Student: The target is a RimJ/RimL family protein N-acetyltransferase from Sinobacterium caligoides: MRCREARLEDAVAVLQLFHKLDVESDYMLFEPGERTTTVCEQEAIIRSFTQDTTKRMFVAEDGQQICGLCILQGGSLNRNKHVASLVIGVEKAYWRSGVGSLLMDTILSIAEAAAITRLELTVHSTNARAVKLYQRFGFVIEGERRGSINLEGTRVDEYYMARLSPAVASA
The starting minibinder is: GLSREERRRRLARRLRRLYRNFKRIFRFFSEEELEEIFLSDDFFDFLSSFIFQVEFFQPKNLSPEEWKRLQEFRRLVREYYELSQ

A model of the two together, with the target as the first chain:
Amino acid sequence: MRCREARLEDAVAVLQLFHKLDVESDYMLFEPGERTTTVCEQEAIIRSFTQDTTKRMFVAEDGQQICGLCILQGGSLNRNKHVASLVIGVEKAYWRSGVGSLLMDTILSIAEAAAITRLELTVHSTNARAVKLYQRFGFVIEGERRGSINLEGTRVDEYYMARLSPAVASA
Amino acid sequence: GLSREERRRRLARRLRRLYRNFKRIFRFFSEEELEEIFLSDDFFDFLSSFIFQVEFFQPKNLSPEEWKRLQEFRRLVREYYELSQ
Repeated sequence: MRCREARLEDAVAVLQLFHKLDVESDYMLFEPGERTTTVCEQEAIIRSFTQDTTKRMFVAEDGQQICGLCILQGGSLNRNKHVASLVIGVEKAYWRSGVGSLLMDTILSIAEAAAITRLELTVHSTNARAVKLYQRFGFVIEGERRGSINLEGTRVDEYYMARLSPAVASA
Repeated sequence: GLSREERRRRLARRLRRLYRNFKRIFRFFSEEELEEIFLSDDFFDFLSSFIFQVEFFQPKNLSPEEWKRLQEFRRLVREYYELSQ
């Protein structure tokens, strides 16, 4: 199992992963069947990520299978280039196999190398597995976006979570 | 009937006119950045990436109406791209 940057040839497999996440997880924005992204559009997305140093897309692979991904989006301005937002998605069959931790380790290494001192994300408050993963890696809850998600007629809250680099956190 | 190239040109003009209608959707970019997008040979790539990023990072900043307008604009750009092939 290893983590690497997404490539153009991954477009079909990445799109298939997103479709799996839409079905398997209550935590994606799209309901099953709502995602209309074409393979050409997925290729365009990956191409844009390879051409822009402020955003990165990584995949976790098990042999030939892409089983997870992470997306890192940094700021482009002097006042916000130290901040990046992240998303992690892992196929359900690979939960509890260390894929989430592998992706997070990769993100932290990249953040250090890029002088990113604040990482931030949103996560459904009901996604206990993701919240525990983020907390293990030093993320803390900074706020709650109440009722921001409609999940099958039920309003779900999101947490705003962030991690400050050890140097900033100790100051 | 209209040739493939004439249909493409008509769609391009429609896309440019619709730009002003979607200005609220693009409020996260400066006017200079928005102009650069529309002058780019690769605006299909840029728009695809922008919509992807809104999906994951900015959905809480768009109204349902703004999201619908963005999806309508995406469909027109997709049609334009297909006519260019």
All structures and binding outcomes here are computed predictions, not measurements.

Which way does binding move with the binder substitutions phenylalanine 44 to isoleucine and serine 48 to methionine?

Tutor: Far downward, in the prediction. In the binder's third helix, Phe44 lies against target Cys40, Glu41 and Ala44, which branched isoleucine may cover poorly, while methionine adds bulk nearby. No reliable pose emerges, so the starting design stays the reference.

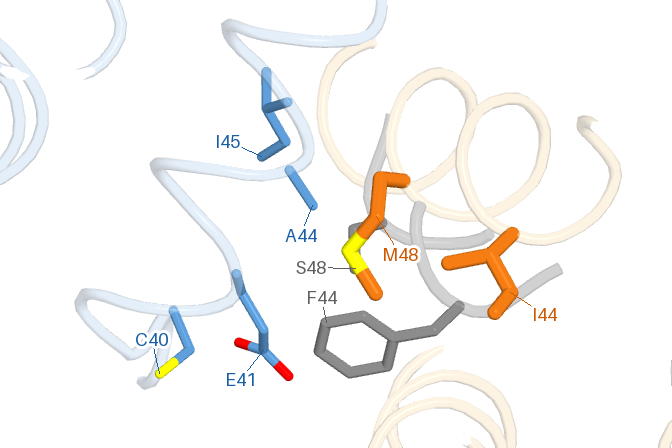
Phenylalanine 44 to isoleucine and serine 48 to methionine near target Cys40, Glu41, Ala44 and Ile45, with old side chains gray, new ones orange and target residues blue. Dashes in these pictures mark polar contacts in a single prediction; the text counts only contacts that most of the models share.

Student: What follows from serine 49 to valine with glutamine 53 to aspartate?

Tutor: Predicted binding becomes much weaker, with no dependable pose. Binder Ser49 hydrogen-bonds to target Ser48 and Lys55, and binder Gln53 rests on target Gln73. Valine may crowd that polar spot, and aspartate may fall short.

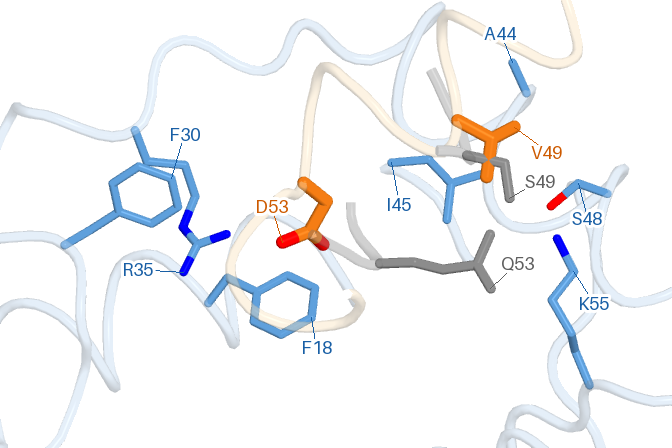
Serine 49 to valine and glutamine 53 to aspartate, with target Ile45, Ser48 and Lys55.

Student: Could lysine 60 to glutamate with arginine 74 to asparagine weaken the interaction?

Tutor: Yes, the predicted loss is large, and the pose uncertain. Binder Lys60 contacts target Arg145, while Arg74, in the binder's fourth helix, forms a salt bridge with target Glu41. Neutral asparagine cannot keep that bridge, though the charge reversal may matter too.

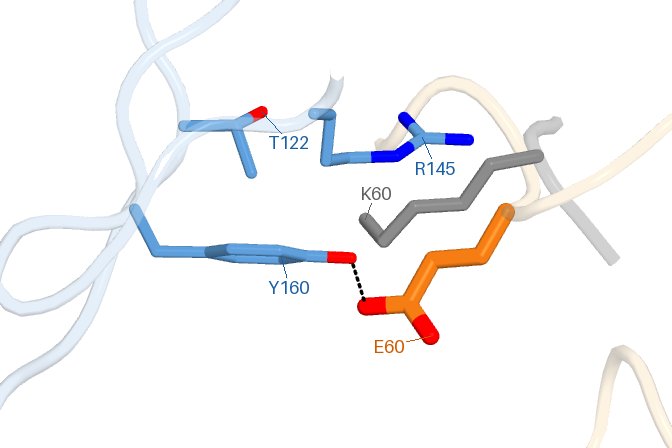
Lysine 60 to glutamate near target Thr122, Arg145 and Tyr160.

Student: Where does binding go with phenylalanine 44 to tyrosine and serine 49 to glutamate?

Tutor: It is predicted to fall steeply, without a trustworthy pose. Tyrosine adds a hydroxyl to the ring lying on target Cys40 and Ala44. Glutamate might pair with target Lys55, but could be too large for serine's place.

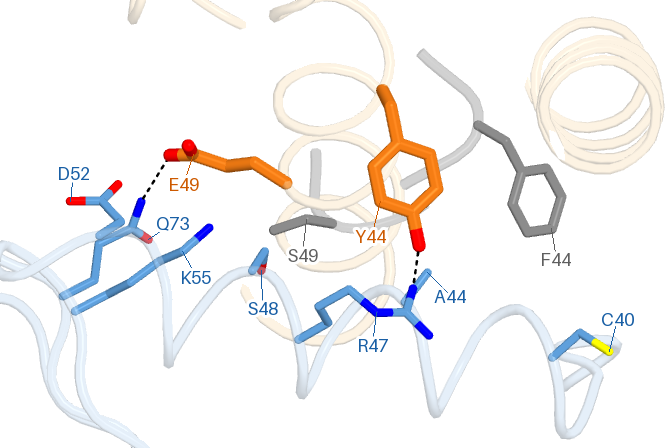
Phenylalanine 44 to tyrosine and serine 49 to glutamate, with target Cys40, Ala44, Ser48 and Lys55.

Student: What is the consequence of aspartate 45 to proline with glutamine 53 to histidine?

Tutor: Much weaker predicted binding, and no settled pose. Proline cannot make binder Asp45's salt bridge with target Arg47 and may distort the third helix. Histidine's effect beside target Gln73 can't be separated out.

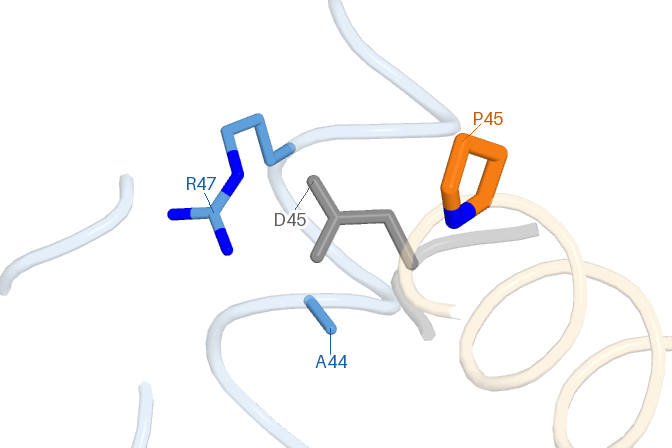
Aspartate 45 to proline, laid onto the earlier design's pose, near target Ala44 and Arg47.

Student: Might aspartate 45 to glutamate with phenylalanine 52 to alanine weaken binding?

Tutor: Yes, the prediction is far worse, with no convincing placement. Binder Phe52 sits among target Phe18, Ile45, Phe49, Met57 and Ile71. Alanine would leave that hydrophobic pocket largely empty, plausibly a greater disturbance than lengthening the acid at 45.

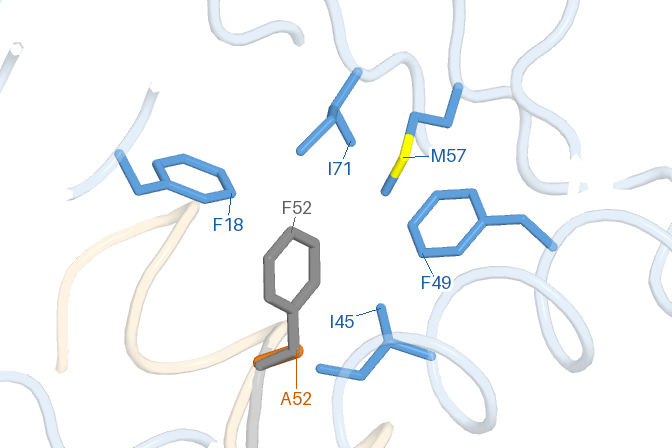
Phenylalanine 52 to alanine among target Phe18, Ile45, Phe49, Met57 and Ile71.

Student: Which direction does binding take with serine 48 to aspartate and arginine 74 to leucine?

Tutor: Sharply downward, as modelled, and the pose is unresolved. Binder Ser48 grazes target Glu41, so aspartate would bring like charges together, just as leucine removes binder Arg74's bridge to that same glutamate.

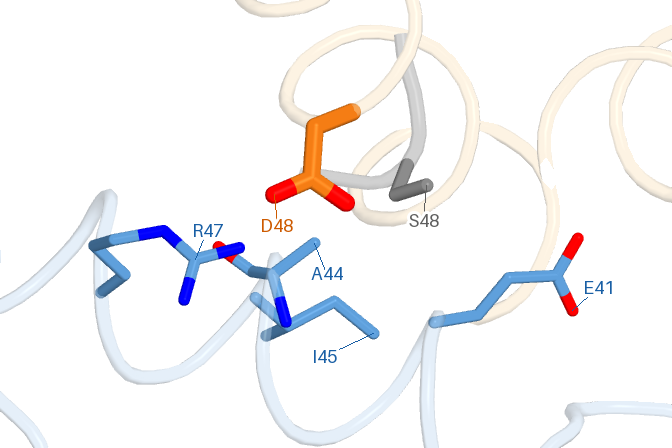
Serine 48 to aspartate, laid onto the earlier design's pose, near target Glu41, Ala44 and Ile45.

Student: What do phenylalanine 46 to lysine, glutamine 53 to histidine and asparagine 61 to aspartate do?

Tutor: Predicted binding becomes stronger, making this the reference. Binder Asp61 forms a salt bridge with target Arg145, where asparagine had no lasting contact. His53 keeps the packing on target Gln73, and position 46 has no persistent contact either way. The bridge is a plausible cause, though not isolated. Histidine's presence here also points to proline as the earlier problem.

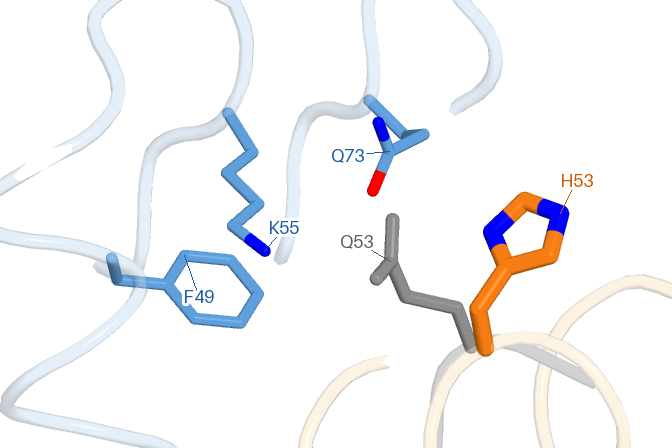
Glutamine 53 to histidine near target Phe49, Lys55 and Gln73.

Student: Could phenylalanine 56 to methionine with proline 59 to glycine weaken the interaction?

Tutor: Unlikely; it should strengthen it, by the prediction, and this becomes the reference. Binder Met56 meets target Phe18, Ile71 and Val87 as the ring did, while Gly59 only brushes target Leu29, where proline packed. The contacts don't explain the gain, though flexible methionine may fit more easily.

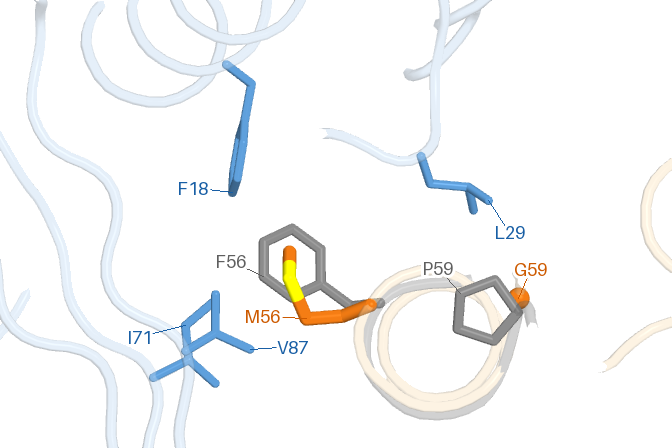
Phenylalanine 56 to methionine and proline 59 to glycine, with target Phe18, Leu29, Ile71 and Val87.

Student: How does binding move with aspartate 45 to glutamate and histidine 53 to lysine?

Tutor: Downward, in the model, so the reference stands. Binder Glu45 keeps the bridge to target Arg47 and also reaches target Ser48. Lys53 still touches target Gln73 but lacks the hydrogen bond His53 makes in the reference, which may account for the decline.

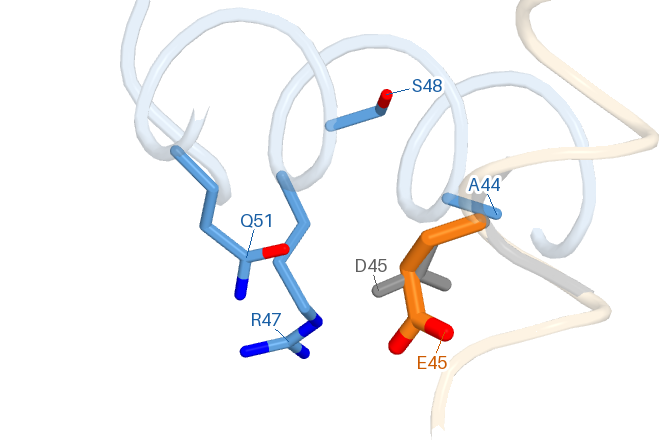
Aspartate 45 to glutamate near target Ala44, Arg47, Ser48 and Gln51.

Student: What comes of aspartate 45 to proline with serine 48 to phenylalanine?

Tutor: Binding is predicted to become much weaker. Binder Pro45 still touches target Ala44 and Arg47, but the salt bridge is gone. Binder Phe48 lays a nonpolar ring against charged target Glu41. New contacts with target Thr36 and Cys40, from binder Arg78 and Tyr81, apparently don't compensate.

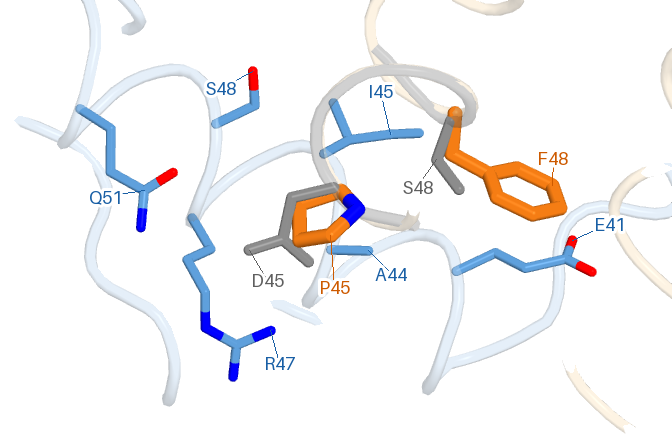
Aspartate 45 to proline and serine 48 to phenylalanine, with target Glu41, Ala44 and Arg47.

Student: Could glutamate 55 to valine, lysine 60 to valine and aspartate 61 to glutamate weaken binding?

Tutor: Yes, severely, according to the prediction, which finds no reliable pose. In the reference, binder Lys60 hydrogen-bonds to target Thr122 and bridges to target Glu158; valine can do neither. Binder Glu55's packing on target Phe30 and Asp61's bridge to target Arg145 may also suffer.

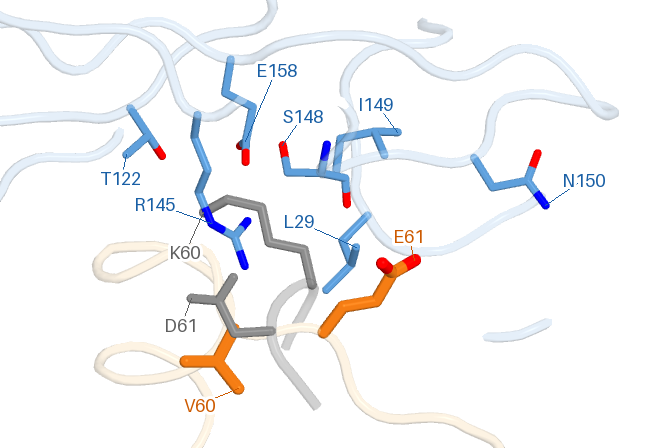
Lysine 60 to valine and aspartate 61 to glutamate near target Thr122, Arg145 and Glu158.

Student: Which way does binding go with aspartate 45 to tyrosine and lysine 60 to tyrosine?

Tutor: A long way down, as computed. Binder Tyr45 packs against target Ala44, Arg47 and Ser48 but makes no salt bridge. Binder Tyr60 merely skims target Arg145, giving up Thr122 and Glu158. Aromatic bulk seems a poor replacement for these charges.

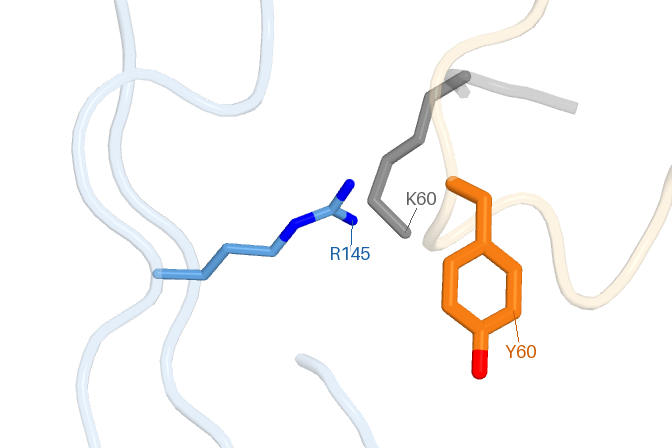
Lysine 60 to tyrosine near target Arg145, with the old binder laid onto the new pose.

Student: What is the effect of phenylalanine 28 to glycine with serine 49 to glycine?

Tutor: Modelled binding becomes stronger, and this is now the reference. Binder position 28, in a loop, has no steady hold on the target before or after. Gly49 gives up serine's hydrogen bonds, yet binder Asp45 gains one to target Gln51, binder Ser48 settles on target Ala44, and Lys60 packs on target Thr122, though losing its bridge to Glu158. Perhaps less bulk at 49 lets the helix seat better, which fits the valine and glutamate results, but the loop substitution could contribute.

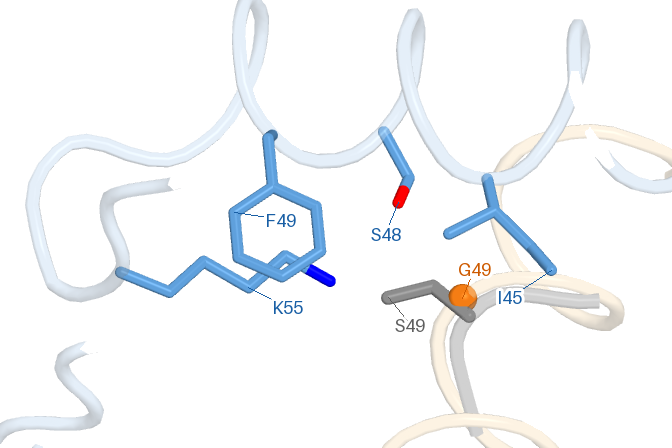
Serine 49 to glycine near target Ile45, Ser48, Phe49 and Lys55.

Student: Might phenylalanine 57 to aspartate with lysine 60 to isoleucine weaken the interaction?

Tutor: Yes, it is expected to weaken it greatly, so the reference stays. Binder Phe57 covers target strand residues Ile71, Gln73, Ser85, Leu86 and Val87. Neither Asp57 nor Ile60 keeps a steady contact, and binder Arg74 loses a hydrogen bond to target Thr36. A charge probably suits that partly hydrophobic surface badly.

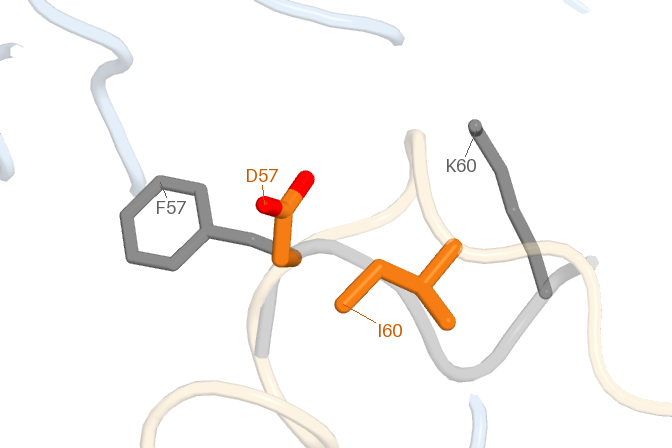
Phenylalanine 57 to aspartate and lysine 60 to isoleucine, with the old binder laid onto the new pose.

Student: Which design comes out best overall?

Tutor: The one carrying Gly28, Lys46, Gly49, His53, Met56, Gly59 and Asp61. It is predicted to bind far better than the start, with a confidently modelled interface: GLSREERRRRLARRLRRLYRNFKRIFRGFSEEELEEIFLSDDFFDKLSGFIFHVEMFQGKDLSPEEWKRLQEFRRLVREYYELSQ

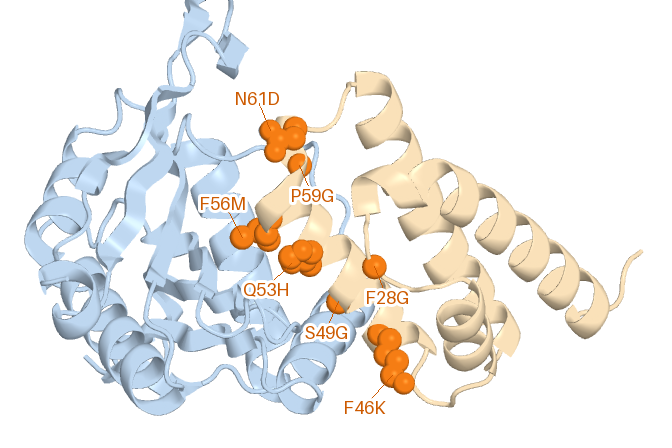
The final complex, with the target pale blue, the binder pale orange and side chains that differ from the start as orange spheres.

Student: What does this target want from a binder?

Tutor: The predictions favor a hydrophobic face on the binder's third helix: Phe52 in the pocket around target Phe18 and Phe49, Met56 and Phe57 over target Ile71 and Val87, and Phe44 against target Cys40 and Ala44. From the fourth helix, Trp67 joins Glu55 on target Phe30.

Around this they favor matched polar partners: binder Asp45 with target Arg47, His53 with target Gln73, Lys60 by target Thr122 and Glu158, Asp61 with target Arg145, and Arg74 and Arg78 with target Glu41. Binder positions 48 and 49 appear best kept small.

They disfavor shrinking Phe52, putting a charge at 57, placing proline at 45, and replacing Lys60 or Arg74. Since substitutions always come in groups here, each single-position preference remains an inference.